User: The target is subunit F of an archaeal V-type ATP synthase: MNKMAVIGDSETVLPYKAFGFMTFSTTSAECDGIIRKLMSDEEYRIIFIMEEYAEALRDVLKELRASERTFPIVIEVPGIRGSKGNGQEKIKKIVERAVGMDIFSKED

The starting binder is a nanobody: EVKLVESGGGLVQPGGSLRLSCAASGSISSFFVMGWYRQTPGKQRDLVADIYSDGKIKYGDSVKGRFTISRDNTKNTVYLQMNSLKPEDTAVYYCYGLEPDKGPYWGQGTQVTVSS

Modelled complex:
């Protein structure tokens, strides 16, 4: 259980490939089915979702919070249209924060 | 672009069996997951079965023990063996595949009708 994934539109997810993410380019209509497959696989520790899709994923996220599962940790990330300057440095900071959360979950 | 084509649907009596096939127009070796959903009029599309690239299999609760999914990467085909069919299994069955970065693929659907 060491995999990381990102779900969003193609422009938003593409830069995450450089950081070892499995990228899933999709739409708000399809994203619920995709995240449920990732959660059912149980190999994913961290899943990023484009924040513009968060409302479409409300039900699956509620189900996850109600479960006793520690993983995956689901983190919202800004889409290209929601944030100017999604460059390498901003993405690096987002990933570093998520890794830090994961380290705390495992205990130092 | 990969196309998915279902076959094997039809009319069958309760207690009978059917085998659905989903033939892909290209390689399925890169697919993260393939599987089957079904939909009855007025209801949401339900998961029937998934088979993951690592061989992990998941079934919907109402079909566990009666249905079996299998995957043949050399034939680019996924199968659904349906046994002990019930009227409640009547639905349009859709083949589904998910290839990372290239998106999900859906078949056109095949009708399965379980009726005396």
């Amino acid at each position: 259980m060491n995999k990381m994934a990102v779900i969003g539109d193609s422009e938003t997810v593409l830069p995450y490939k450089a950081f070892g993410f499995m990228t899933f380019s999709t739409t708000s209509a399809e994203c619920d089915g995709i995240i449920r497959k990732l959660m059912s696989d149980e190999e994913y520790r961290i899943i990023f979702i484009m924040e513009e899709y968060a409302e479409a994923l409300r039900d699956v996220l509620k189900e996850l919070r109600a479960s006793e599962r520690t993983f995956p940790i689901v983190i919202e990330v800004p889409g290209i249209r929601g944030s100017k300057g999604n460059g390498q440095e901003k993405i690096k900071k987002i990933v570093e924060r998520a890794v830090g959360m994961d380290i705390f979950s495992k205990e130092d | 672009e990969v196309k998915l084509v279902e076959s094997g649907g039809g009319l069958v009596q309760p207690g009978g069996s059917l085998r659905l096939s989903c033939a892909a127009s290209g390689s399925i070796s890169s697919f993260f997951v393939m599987g089957w959903y079904r939909q009855t009029p007025g209801k949401q599309r339900d998961l029937v079965a998934d088979i993951y690239s690592d061989g992990k299999i998941k079934y919907g609760d109402s079909v566990k023990g009666r249905f079996t999914i299998s995957r043949d990467n050399t034939k680019n085909t996924v199968y659904l063996q349906m046994n002990s069919l019930k009227p409640e299994d009547t639905a349009v069955y859709y083949c589904y595949g998910l290839e990372p970065d290239k998106g999900p693929y859906w078949g056109q659907g095949t009708q399965v009708t379980v009726s005396s």

Where do they meet?

Reply: The site spans the target's helical residues K17, E30, I34, K37, L38, S40 and D41, strand residues M22 to S25, and loop residues such as E42 and Y44. Numbering is sequential along each chain, not an antibody scheme. All structures and binding changes here are computed, with no measurement to confirm them. Each variant is compared with the template, the best design so far.

User: The binder's D101, in CDR3, forms a salt bridge with target K17 and hydrogen-bonds to T23, partly backbone to backbone. What does D101A do?

Reply: It is predicted to bind much worse, with no reliable pose. Alanine keeps the backbone but probably loses polar side-chain contacts that hold the loop in place.

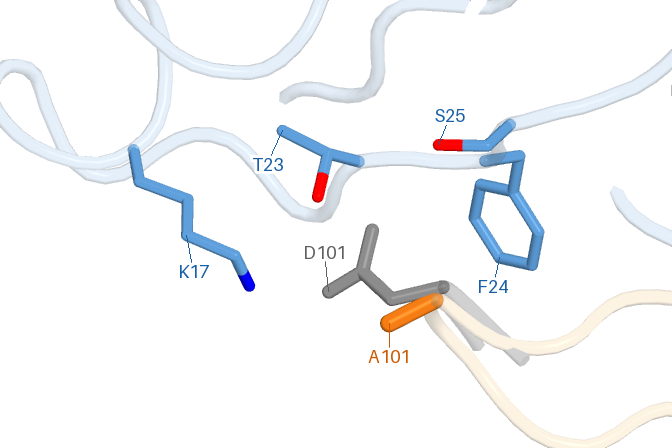
D101A overlaid on the template's pose near target K17 and T23, with the old side chain gray, the new orange and target residues blue. In every panel, a dashed line is a polar contact in that particular model; a bond that most other predictions lack is treated as absent in the text.

User: Y96, also in CDR3, packs against target K37. What about Y96F?

Reply: That is expected to hurt, and the binder's placement becomes uncertain. Only the hydroxyl is removed, so it may matter, although the contacts don't show why.

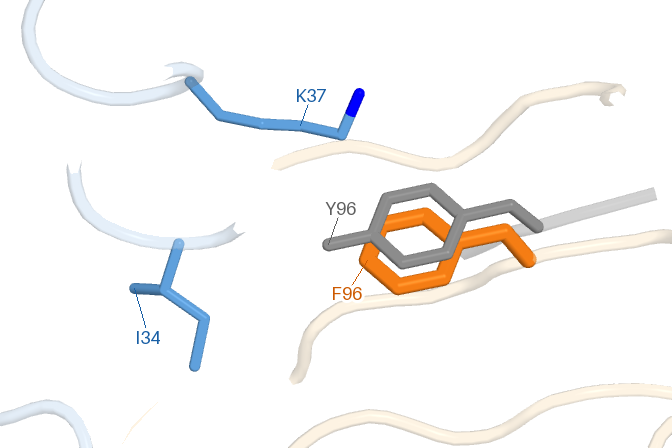
Y96F beside target I34 and K37.

User: And Y96P, at that same contact with K37?

Reply: This variant is far less likely to bind, by the model. No dependable pose emerges. Proline removes the ring resting on the lysine and may distort the binder's strand.

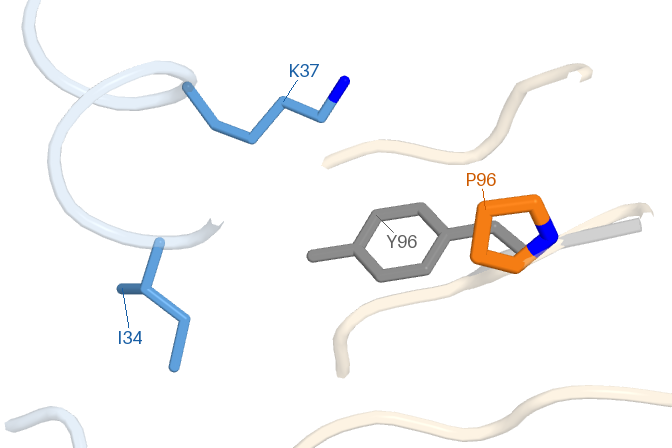
Y96P overlaid on the template's pose, with target I34 and K37.

User: Does Y96W change things there?

Reply: It is predicted to bind much worse, again without a trustworthy pose. Tryptophan may be too bulky, and aromatic character alone seems insufficient. Tyrosine stays.

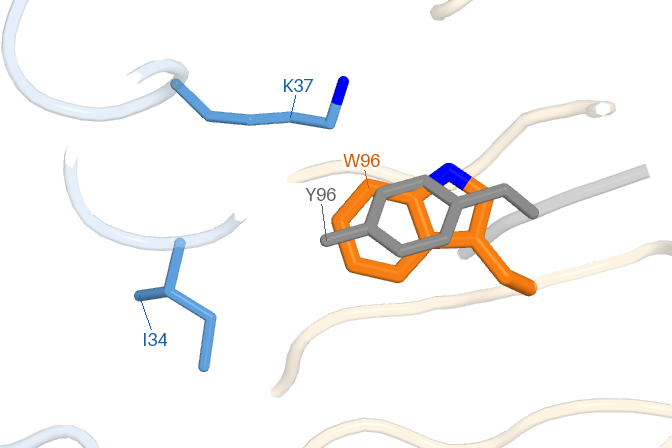
Y96W near target I34 and K37.

User: The binder's P100 rests on target M22 and F24. How does P100L fare?

Reply: The substitution is expected to hurt badly, leaving the complex poorly defined. Leucine is also hydrophobic, so proline's compact shape or its restraint on CDR3 probably matters.

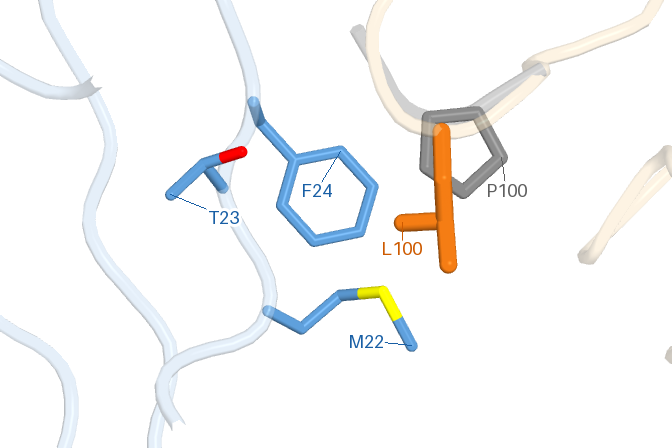
P100L overlaid on the template's pose, with target M22, T23 and F24.

User: In CDR2, D54 lies near the target's like-charged D41 and E43. What happens with D54S?

Reply: It is predicted to bind better and becomes the template. S54 hydrogen-bonds to D41. The binder's K56 trades its hydrogen bond with the backbone of D41 for one with the backbone of S40, and gains a salt bridge to E42. Relief of charge repulsion is the likely reason.

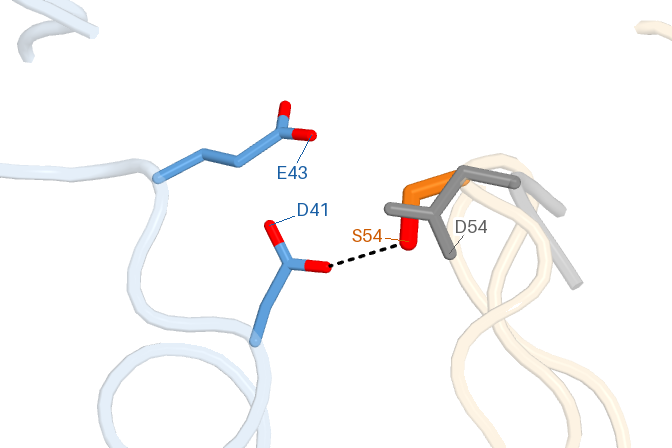
D54S beside target D41 and E43.

User: D50, in the same loop, forms a salt bridge with target K37. What of D50P?

Reply: By the model, binding is far less likely, and no pose is convincing. Proline deprives the lysine of its charged partner and may also strain the binder's backbone.

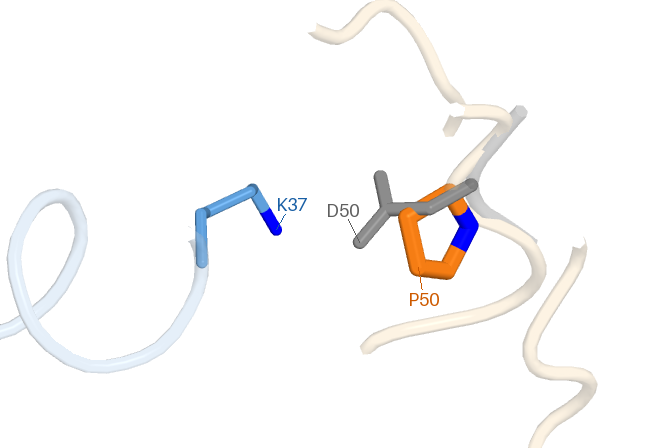
D50P overlaid on the template's pose, with target K37.

User: The binder's Y52 lies against target K37 and D41. How about Y52M?

Reply: A much worse binder is predicted, with no settled placement. Flexible methionine probably cannot replace the broad, rigid surface of the ring.

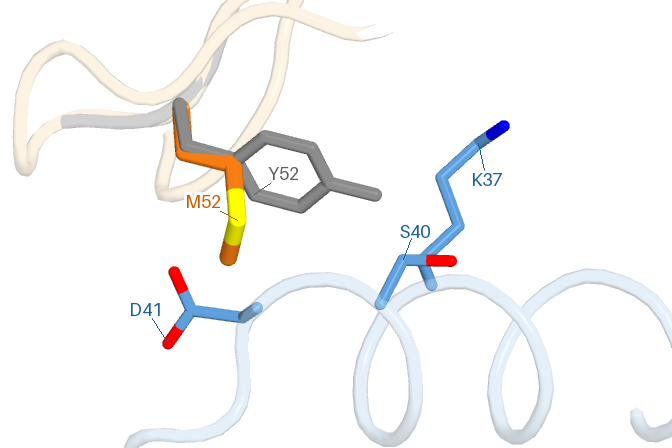
Y52M overlaid on the template's pose, with target K37, S40 and D41.

User: In this template, D101 packs against target K17, forms a salt bridge with it and hydrogen-bonds to T23. What does D101N do?

Reply: It is expected to help and is carried forward. N101 still touches K17 and hydrogen-bonds to T23, adding bonds to that residue's backbone, including a backbone-to-backbone one. Elsewhere, the binder's Y52 gains contact with S40, while its F32 leaves F24 and its K56 loses the E42 salt bridge. An amide can both donate and accept hydrogen bonds, which seems to suit this strand edge better than a charge.

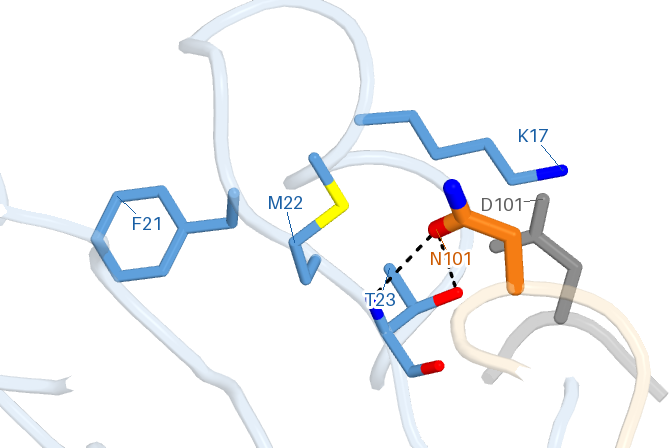
D101N among target K17, F21, M22 and T23.

User: What if D50V replaces the aspartate paired with target K37?

Reply: The variant is predicted to bind much worse. The binder adopts a different pose, where V50 has no consistent target contact. Since valine and proline both fare poorly, the lost charge pair is a plausible common cause.

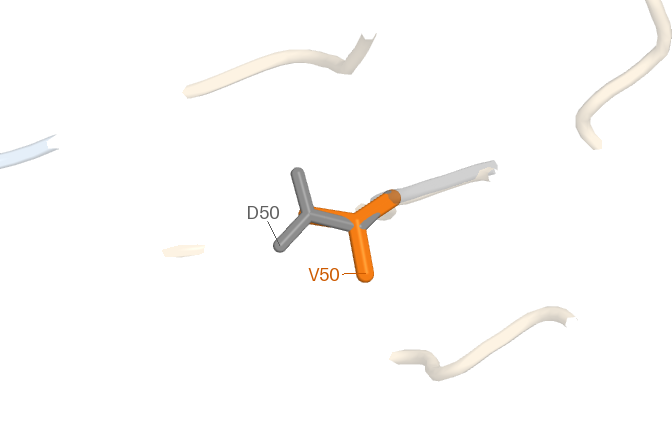
D50V with the template overlaid on the variant's pose, and no target residue near enough to draw.

User: V33, in CDR1, also touches target K37. What comes of V33Y?

Reply: It is expected to hurt greatly, and the model finds no reliable arrangement. A large ring probably crowds the binder residues already surrounding the lysine.

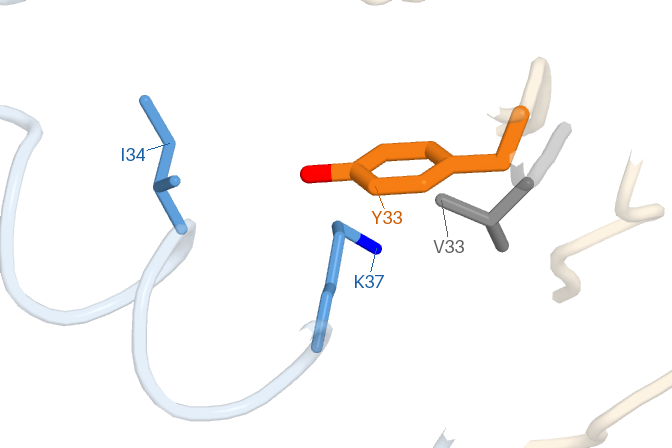
V33Y near target I34 and K37.

User: Y52 now contacts target K37, S40 and D41. What about Y52D?

Reply: The model makes this far less likely to bind, with an uncertain pose. As with methionine, losing the ring's packing is the likely cost, and aspartate may also repel D41.

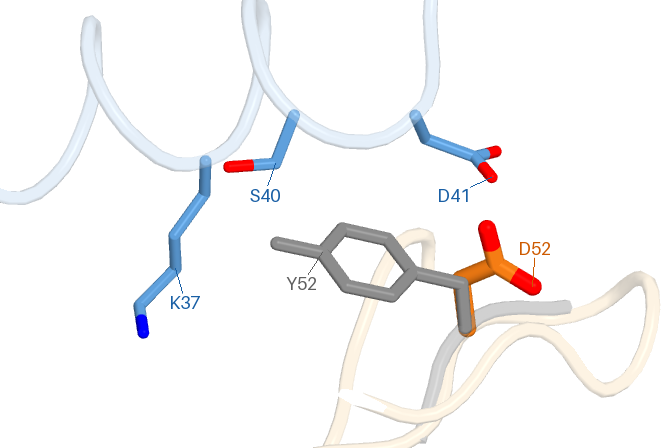
Y52D overlaid on the template's pose, with target K37, S40 and D41.

User: The binder's N101 touches target K17 and hydrogen-bonds to T23. How does N101A compare?

Reply: It is predicted to bind much worse. The pose shifts, and A101 instead contacts target E76, pairing backbone to backbone. The binder's Y52 and K56 both lose S40. A polar side chain here appears to keep CDR3 aligned with T23.

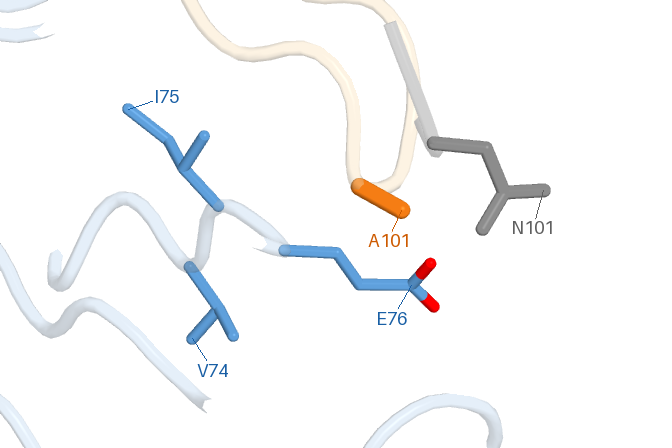
N101A with the template overlaid on the variant's pose, near target V74, I75 and E76.

User: The binder's S54 hydrogen-bonds to target D41. What does S54I do?

Reply: This substitution is expected to hurt considerably. I54 only grazes D41 and E43. A branched hydrocarbon offers no hydrogen bond and probably suits this acidic patch poorly.

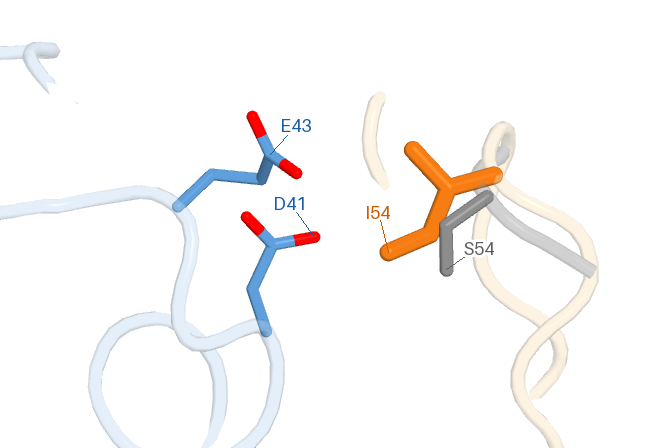
S54I beside target D41 and E43.

User: F32, in CDR1, packs against target K37, L38, D41 and Y44. And F32L?

Reply: It is more likely to bind, by the model, and becomes the template. L32 keeps only D41 and Y44. The binder's L98 now reaches K37 and its K56 regains the E42 salt bridge, though S54 loses its bond to D41. The smaller side chain may let its neighbors settle more favorably, but the contacts alone don't establish that.

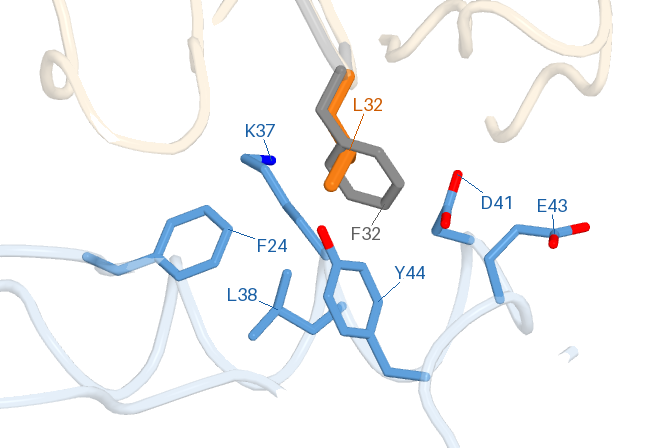
F32L with target F24, K37, L38, D41, E43 and Y44.

User: P104, in CDR3, only brushes target S25 in this template. What happens with P104L?

Reply: It is predicted to bind worse, so proline stays. L104 packs against target E30, and the binder's D50 gains packing with K37 while its Y52 loses it. Leucine beside a carboxylate may offer too little to offset the loss of proline's rigidity.

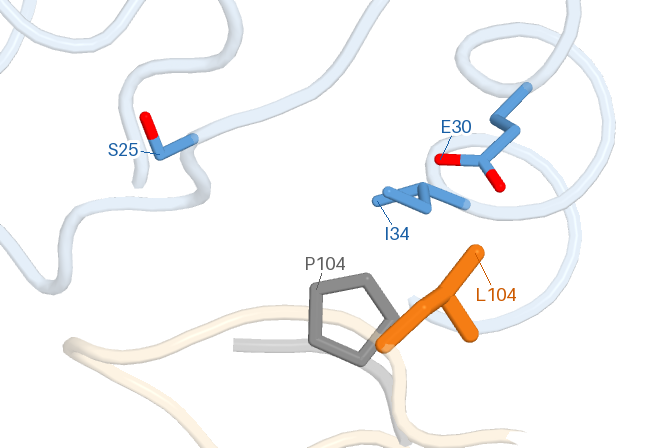
P104L near target S25, E30 and I34.

User: Which design comes out best, and what does this target want?

Reply: The best combines D54S, D101N and F32L. It has a confidently modelled interface and is predicted to bind much better than the start: EVKLVESGGGLVQPGGSLRLSCAASGSISSFLVMGWYRQTPGKQRDLVADIYSSGKIKYGDSVKGRFTISRDNTKNTVYLQMNSLKPEDTAVYYCYGLEPNKGPYWGQGTQVTVSS

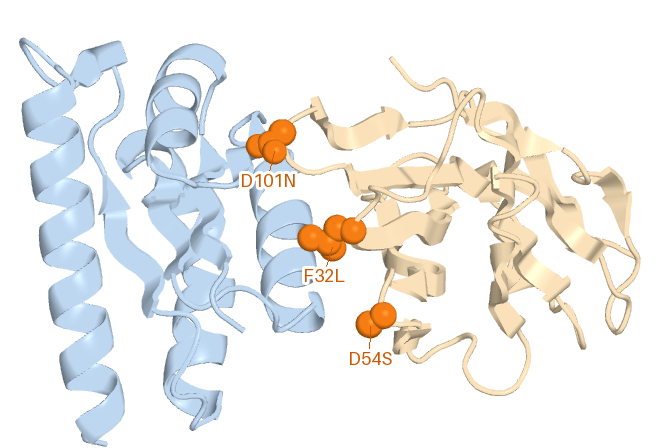
The final complex, with the target pale blue, the binder pale orange and side chains that differ from the start as orange spheres.

The predictions favor enclosing target K37 with the binder's acidic D50, small V33 and tyrosines Y52 and Y96. Framework Y37 also hydrogen-bonds to that lysine, though no variant tests it.

Along the target's strand, they favor rigid P100 against M22 and F24, with L98 alongside, and asparagine at binder position 101 for hydrogen bonds to T23. Near target D41, they prefer a small, neutral, polar residue at binder position 54 and leucine over phenylalanine at 32, while the binder's K56 and K58 engage S40 and K56 pairs with E42.

They argue against an acid or a bulky hydrophobe at 54, alanine at 101, leucine in place of either CDR3 proline, and disturbing the charge pair or close packing around target K37.